A tryptophan in a helix of the bacterial ribonuclease VapC marks the site considered here, a surface of helices and loops that faces an antibody Fv. None of these antibodies has been made or assayed, so every structure and every effect on binding is a prediction.

The target sequence is: MTAFVLDASVTAAWLLPDEASEHTRRLYALIRRDEVDPQAPNLWQWECANIIANGVRRGRIPTSSVEGLWSVLEAVRHRVELHELAPAQHKASLAVALDAGLSAYDAGYMWLARSLNLPLLTFDRRLSEAAPACGVRLLDIASL

The starting Fv is: VH: QVQLQESGPGLVKPSETLSLTCTVSGFSVDLYNLHWVRQAPGKGLEWLGVIWQFNTTPYNTPFTSRLTISVDTSKNQFSLKLSSVTAADTAVYYCARSEARYFSHWGQGTLVTVSS VL: EIVLTQSPDFQSVTPKEKVTITCRASQSVESYLHWYQQKPDQSPKLLIKHASTLVSGIPSRFSGSGSGTDFTLTINSLEAEDAATYYCQQGYDALTTFGQGTKLEIK

In silico complex, binder last:
Amino acid sequence: MTAFVLDASVTAAWLLPDEASEHTRRLYALIRRDEVDPQAPNLWQWECANIIANGVRRGRIPTSSVEGLWSVLEAVRHRVELHELAPAQHKASLAVALDAGLSAYDAGYMWLARSLNLPLLTFDRRLSEAAPACGVRLLDIASL
Amino acid sequence: QVQLQESGPGLVKPSETLSLTCTVSGFSVDLYNLHWVRQAPGKGLEWLGVIWQFNTTPYNTPFTSRLTISVDTSKNQFSLKLSSVTAADTAVYYCARSEARYFSHWGQGTLVTVSS
Amino acid sequence: EIVLTQSPDFQSVTPKEKVTITCRASQSVESYLHWYQQKPDQSPKLLIKHASTLVSGIPSRFSGSGSGTDFTLTINSLEAEDAATYYCQQGYDALTTFGQGTKLEIK
């Protein structure tokens, strides 16, 4: 069973209408069936909510669709293993942010992938470009 | 080859439900955003609504209480139901596939007349 | 709701002339403005996407310009086959809208 760190940028493909692909739909189905082992920092839940909120604010998601999109997330939320970082681990992730030129939020994903020795699945160019220098492998979604 | 084709009754009585099906080929209905657009005789194009992945269905505001769009992946079809129709609902109905935010592929259209 | 207002509603034109159709949005749609041609008894056909990108297979006499709220479709050297109704469409909002249409006739 493939394990990886799941970045919220990949989750956005489930929530934003013009970002869906065959690969992201397949990933959603694999997670629903427990055929893959996605890992994320607890921040991931907040980022998913923020994707919906910003989608509404920017006119990409009608308010009438919010409940349905929340249900899409709830169908897979318990299958994503969430990691709560202790204060020392947050400080370590800050070092990653500074060294890699990442936001603290992006650095949390990078730090987790390195700490678990797992590849990172992301559509965020900043994360994907920084990952090699951080010693983090990238997962190709097409390989799933 | 991407193709979309509308089908359904051409005549519907007032107060009844208009029901149409779009059969698609060359792609899977659950992989794309699929739309209904209509055009009353001599009038412009009016967007009705879309079905996104996971059965998320944004509708144009005037239609939110009467419109249902659904998908049948086993038949590679999606459908429109418009309840409580009146003569104002007489139109050519098109199904369409969007590429990102524009309509790249259209069905041929089917005329539905609402008349007693 | 983003309202798109086209001008003119109707124009009778002579072949070989340059034709300009405008589309004004009630708020910025950035470059998410698209143009369609519809001939009688046919479905709409995409001409221009993202304000200015000509769709493959569309004659080069068609061009589009603009951003934000003001957009233009231009037909350089009109041909008889261009007699049609033209629509703009915004894809900026999830609730997409069309302009009311511009009908071109050839004299």
């Amino acid at each position: 069973m493939t394990a990886f760190v799941l970045d919220a940028s990949v989750t956005a493909a489930w929530l934003l209408p013009d970002e869906a692909s065959e690969h992201t739909r397949r990933l959603y189905a694999l997670i629903r069936r427990d055929e893959v082992d996605p890992q994320a920092p607890n921040l991931w839940q907040w980022e998913c909510a923020n994707i919906i909120a910003n989608g509404v604010r920017r006119g990409r998601i009608p308010t009438s669709s919010v409940e349905g999109l929340w249900s899409v997330l709830e169908a897979v939320r318990h299958r994503v293993e969430l990691h709560e970082l202790a204060p020392a681990q947050h400080k370590a992730s800050l070092a990653v942010a500074l060294d890699a030129g990442l936001s603290a939020y992006d650095a949390g994903y990078m730090w987790l992938a390195r700490s678990l020795n797992l590849p990172l699945l992301t559509f965020d160019r900043r994360l994907s470009e920084a990952a090699p220098a951080c010693g983090v492998r990238l997962l190709d979604i097409a390989s799933l | 080859q991407v193709q979309l084709q509308e089908s359904g009754p051409g005549l519907v009585k007032p107060s009844e439900t208009l029901s149409l099906t779009c059969t698609v080929s060359g792609f899977s209905v659950d992989l794309y955003n699929l739309h209904w657009v209509r055009q009353a005789p001599g009038k412009g194009l009016e967007w009705l609504g879309v079905i996104w992945q996971f059965n998320t269905t944004p509708y144009n505001t005037p239609f939110t209480s009467r419109l249902t769009i659904s998908v049948d992946t086993s038949k590679n079809q999606f459908s429109l139901k418009l309840s409580s129709v009146t003569a104002a609902d007489t139109a050519v109905y098109y199904c369409a596939r969007s590429e990102a935010r524009y309509f790249s592929h259209w069905g041929q259209g089917t005329l539905v007349t609402v008349s007693s | 709701e983003i309202v798109l207002t086209q001008s003119p509603d109707f124009q009778s034109v002579t072949p070989k002339e340059k034709v300009t159709i405008t589309c004004r949005a009630s708020q910025s749609v950035e470059s998410y403005l698209h143009w369609y041609q519809q001939k009688p008894d046919q479905s709409p056909k995409l001409l221009i996407k993202h304000a200015s990108t000509l769709v493959s297979g569309i004659p080069s006499r068609f061009s589009g310009s603009g951003s934000g709220t003001d957009f233009t479709l231009t037909i350089n050297s009109l041909e008889a086959e261009d007699a049609a109704t033209y629509y703009c469409q915004q894809g900026y909002d999830a609730l997409t809208t069309f302009g009311q249409g511009t009908k071109l006739e050839i004299k």

Numbering is sequential along each chain, not by an antibody scheme. Binder residues are marked heavy or light, and unmarked residues are the target's. At the outset, heavy F54 lies against W14, Y28 and V72, heavy Q53 hydrogen-bonds to the backbone of A13 and W14, and heavy W52 spans P17 and P62. Each variant is built on, and compared with, the best design so far, called the template.

The edit heavy N33I, in CDR-H1, is predicted to diminish binding greatly. The asparagine hydrogen-bonds to the backbone of P17, which an isoleucine side chain cannot do, and the variant has no reliable bound pose. The template is unchanged.

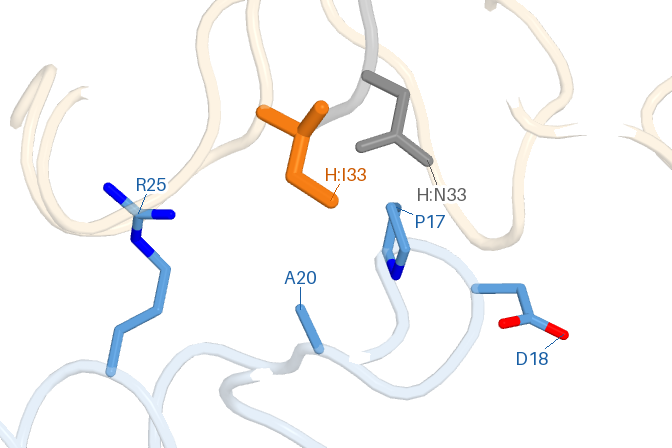
Heavy N33I beside P17, D18, A20 and R25, with the old side chain gray, the new one orange and target residues blue. Here and below, any dashes link polar atoms that lie close in one sampled model; only those that persist from model to model count as bonds in the text.

Heavy T56F with light D93I is predicted to boost binding. In CDR-H2, a threonine that only grazes S65 and L69 becomes a ring lying against S65, G68, L69 and V72, where the glycine probably leaves room on the helix. In CDR-L3, isoleucine firms up a marginal contact with G59. Either edit may contribute, and both enter the template.

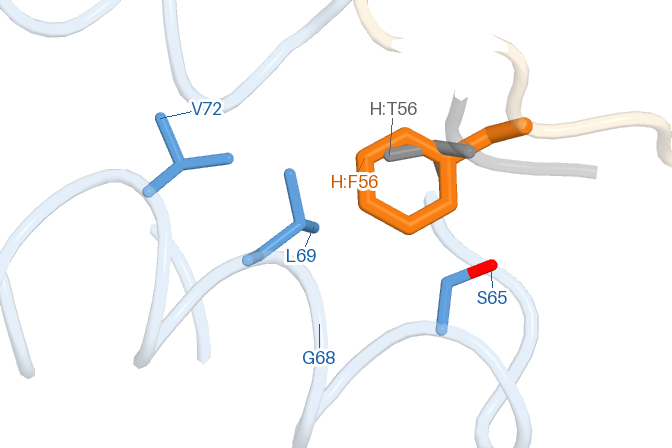
Heavy T56F with target S65, G68, L69 and V72.

Pairing heavy W52Y with heavy R101G is predicted to be very harmful. The tryptophan covers P17 and P62, while the CDR-H3 arginine forms a salt bridge with D18. The model cannot place this variant with confidence, perhaps because a smaller ring and a lost charge weaken two attachments at once.

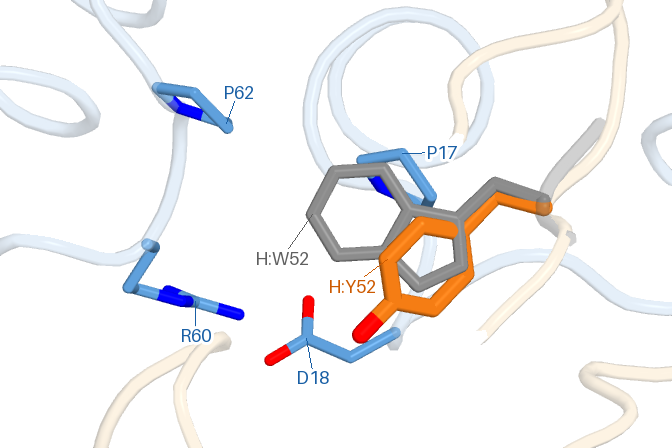
Heavy W52Y, laid onto the template's pose, among P17, D18, R60 and P62.

With heavy N33A, predicted affinity decreases sharply, and the pose is again uncertain. Small alanine fares like bulky isoleucine, which suggests that the cost in these templates lies in losing the hydrogen bond to P17 more than in crowding.

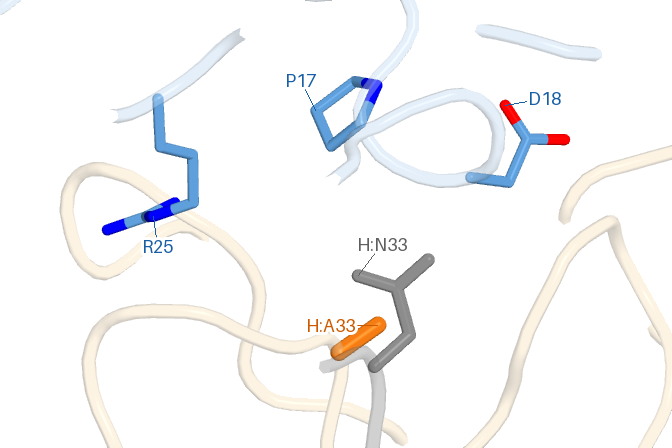
Heavy N33A near target P17, D18 and R25.

Heavy P58F, in CDR-H2, is predicted to be beneficial. Both residues contact P62, but an aromatic face plausibly offers that proline a broader surface. Elsewhere, heavy D30 gains packing and a salt bridge with R25, heavy L31 reaches S21, and heavy R101 stops packing against D18. The edit is carried forward.

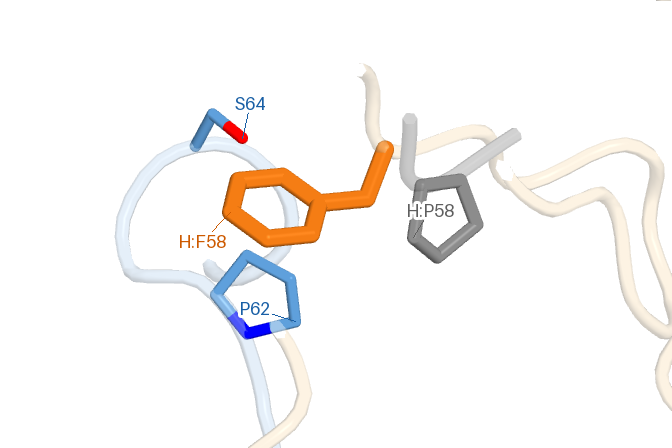
Heavy P58F beside target P62 and S64.

A variant combining heavy S28N, heavy F58Y, heavy A100D and light Y92R is more likely to bind, by the model, and becomes the template. The tyrosine keeps a ring against P62. Heavy N28 has no stable partner, heavy D100 only brushes D18, and light R92 skims R58 and R60. Although heavy F54 now also reaches R25, the contacts do not clearly explain the gain.

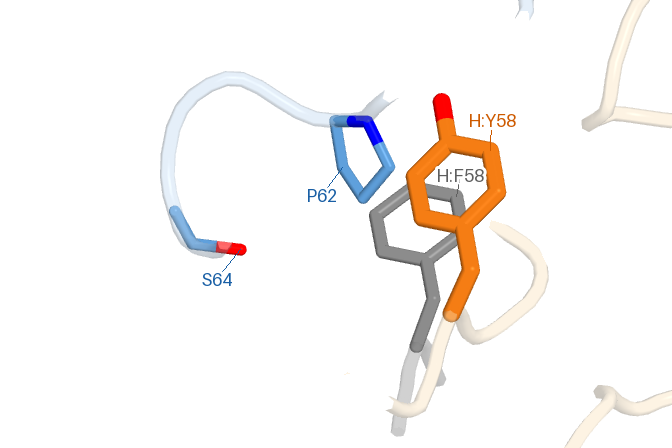
Heavy F58Y beside target P62 and S64.

Together, heavy F54E, heavy Y58R, light E30R and light R92G are predicted to be strongly deleterious. No dependable pose emerges. Glutamate would put a charge where heavy F54 meets the largely nonpolar W14, Y28 and V72, and light E30R would turn a CDR-L1 salt bridge with R58 into a pairing of like charges. None of the edits is kept.

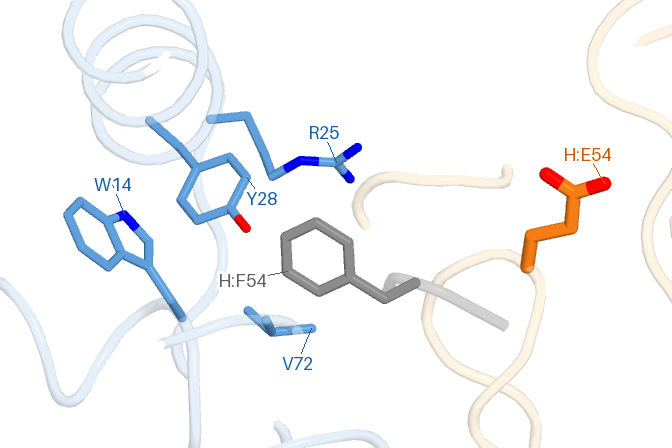
Heavy F54E, laid onto the template's pose, among W14, R25, Y28 and V72.

Heavy F56I, Y58N, D100L and R101Y are jointly predicted to diminish binding markedly. The isoleucine retains G68 and L69 but loses S65 and V72, and the asparagine meets P62 without a ring. Heavy L100 stays peripheral. Heavy Y101 gains packing against P17 and D18 and a hydrogen bond to the R60 backbone, which apparently does not offset the losses.

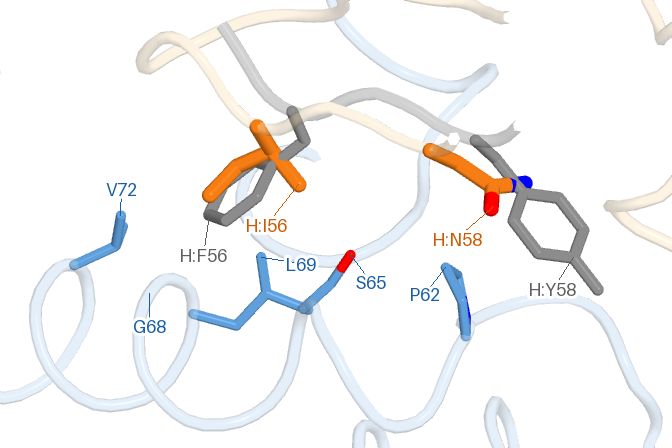
Heavy F56I and Y58N with target P62, S65, G68, L69 and V72.

Predicted affinity decreases steeply with heavy D30E and heavy D100K. The longer glutamate trades a backbone hydrogen bond to R25 for a salt bridge, while the lysine, like the aspartate before it, hardly reaches D18. These contacts leave the size of the loss unexplained.

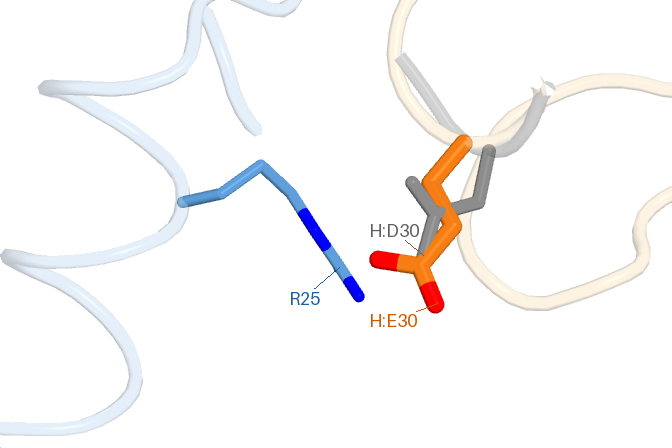
Heavy D30E beside target R25.

Heavy L31F with light T53Q is predicted to be neutral. The phenylalanine adds A20 and S21 to the leucine's contacts with E22 and R25, and the CDR-L2 position has no lasting contact in either form. A wider footprint brings no evident advantage, so the template stands.

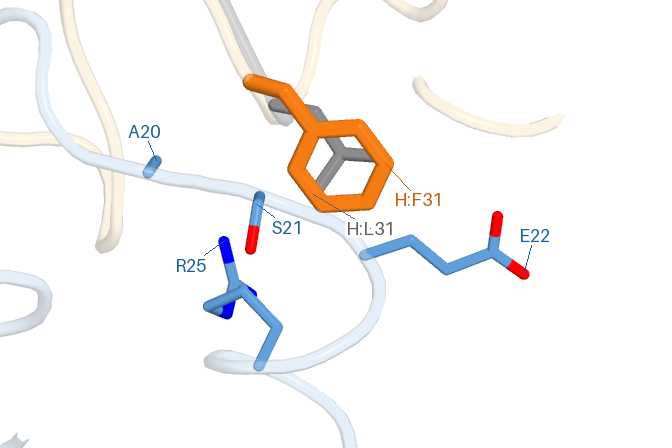
Heavy L31F with target A20, S21, E22 and R25.

On its own, heavy Y58R is predicted to be highly harmful. Arginine still lies against P62, while heavy D30 loses its backbone hydrogen bond to R25. Since proline also touches P62 yet ranks below phenylalanine, this position seems to reward an aromatic ring more than contact alone.

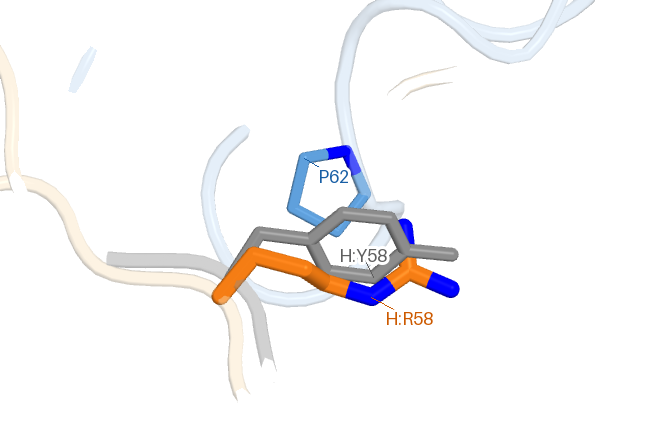
Heavy Y58R beside target P62.

The variant carrying heavy D30Y, F54I, S98P and R101V is far less likely to bind, by the model, and its placement is unresolved. It gives up the ring facing W14 and Y28, the serine that hydrogen-bonds to D18, and the arginine lying along R60. Proline may also distort CDR-H3, but the effects cannot be separated.

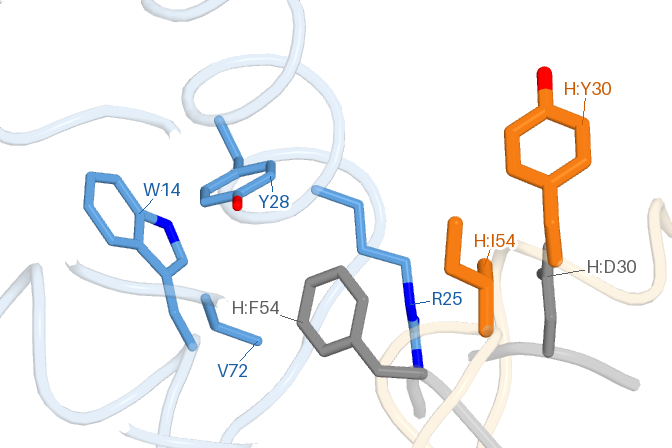
Heavy F54I and D30Y, laid onto the template's pose, with W14, R25, Y28 and V72.

Heavy F56Y is predicted to diminish binding severely. Of the phenylalanine's partners, S65, G68, L69 and V72, only L69 remains. The sole chemical difference is a hydroxyl, which probably finds neither room nor a polar partner in the original orientation and displaces the ring.

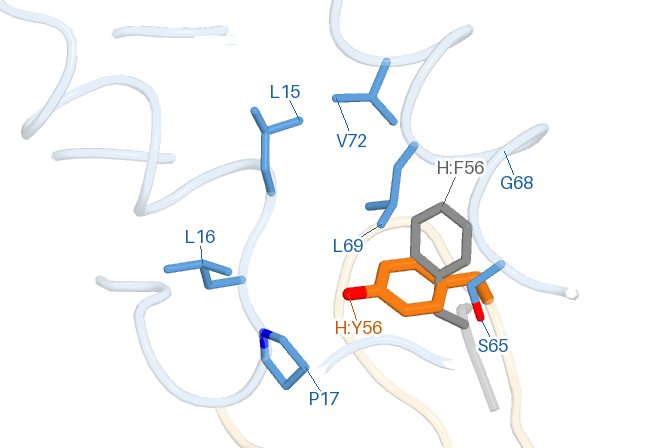
Heavy F56Y among target L15, L16, P17, S65, G68, L69 and V72.

The combination of heavy N33I, heavy F54W, heavy T57S and light R92E is predicted to be harmless, though no improvement, and is not adopted. Isoleucine exchanges the hydrogen bonds that heavy N33 now makes with D18 for packing against P17. Tryptophan keeps R25, Y28 and V72 and hydrogen-bonds to the W14 backbone, while the other two edits give up faint contacts. Heavy N33I is costly in the starting design, so a companion edit or the newer template presumably compensates.

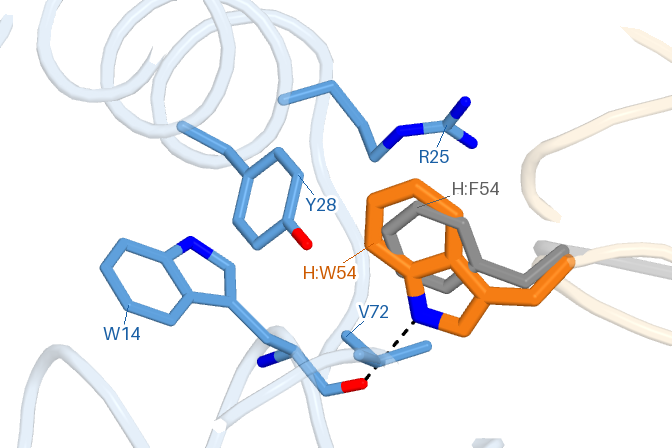
Heavy F54W with target W14, R25, Y28 and V72.

Heavy L31D, N33A, F56L and Y58H are predicted to be very deleterious as a set. The aspartate loses R25 and sits against the like-charged E22, alanine forfeits the hydrogen bonds to D18, and leucine reaches only G68 and L69. Histidine preserves contact with P62. A regained salt bridge between heavy R101 and D18 appears insufficient to compensate.

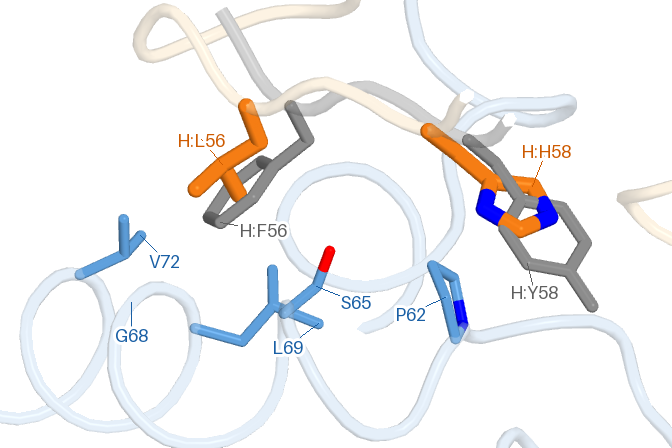
Heavy F56L and Y58H with target P62, S65, G68, L69 and V72.

With heavy D30N and light I93A, predicted affinity decreases. The asparagine lacks the backbone hydrogen bond to R25, and neighbouring heavy L31 also slips off that arginine. Alanine scarcely reaches G59, where isoleucine packs. Either loss could account for the result, and the template is retained.

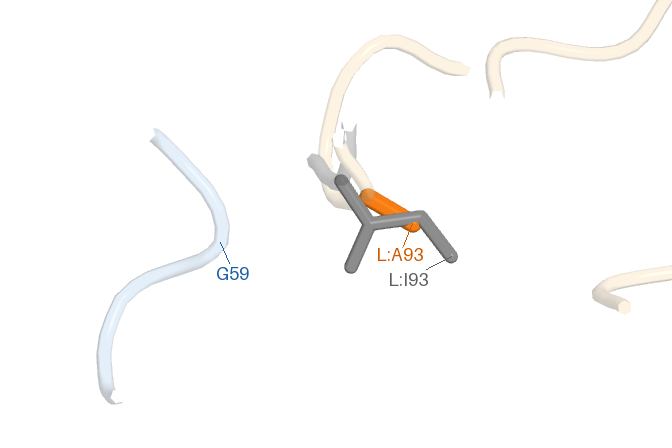
Light I93A beside target G59, with the old binder laid onto the new pose.

The best design overall carries heavy S28N, T56F, P58Y and A100D with light Y92R and D93I. Its modelled interface is confident, and it is predicted to bind far better than the start.

Its sequence is: VH: QVQLQESGPGLVKPSETLSLTCTVSGFNVDLYNLHWVRQAPGKGLEWLGVIWQFNFTYYNTPFTSRLTISVDTSKNQFSLKLSSVTAADTAVYYCARSEDRYFSHWGQGTLVTVSS VL: EIVLTQSPDFQSVTPKEKVTITCRASQSVESYLHWYQQKPDQSPKLLIKHASTLVSGIPSRFSGSGSGTDFTLTINSLEAEDAATYYCQQGRIALTTFGQGTKLEIK

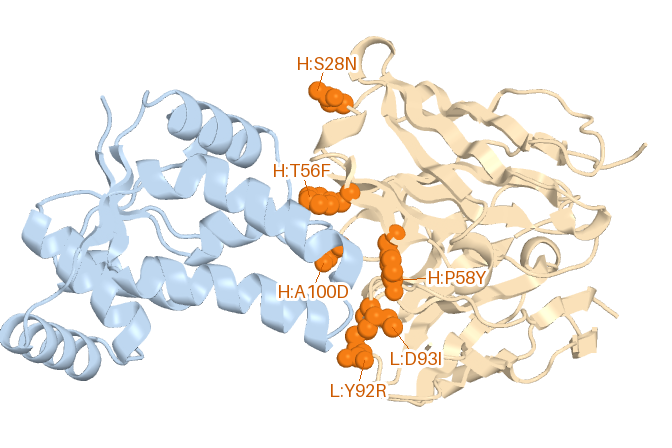
The final complex, with the target pale blue, the binder pale orange and side chains that differ from the start as orange spheres.

Against this face of VapC, the predictions favor an aromatic CDR-H2. Heavy F56 covers the helix from S65 to V72, tyrosine or phenylalanine at heavy 58 meets P62, and heavy W52 bridges P17 and P62. A large ring at heavy 54 lies among W14, R25, Y28 and V72, with tryptophan tolerated in one combination.

Around these rings, the favored design keeps hydrogen bonds from heavy Q53 to the A13 and W14 backbone, from heavy N33 and S98 to D18, and from the heavy D30 backbone to R25. Light E30 pairs with R58, while light I93 and A94 hold the loop at G59. The clearest things to avoid are tyrosine at heavy 56, arginine at heavy 58 and an unaccompanied nonpolar replacement of heavy N33. Combined edits also caution against aliphatic residues at heavy 54 or 56, and show that an added salt bridge or a larger contact area need not raise predicted affinity.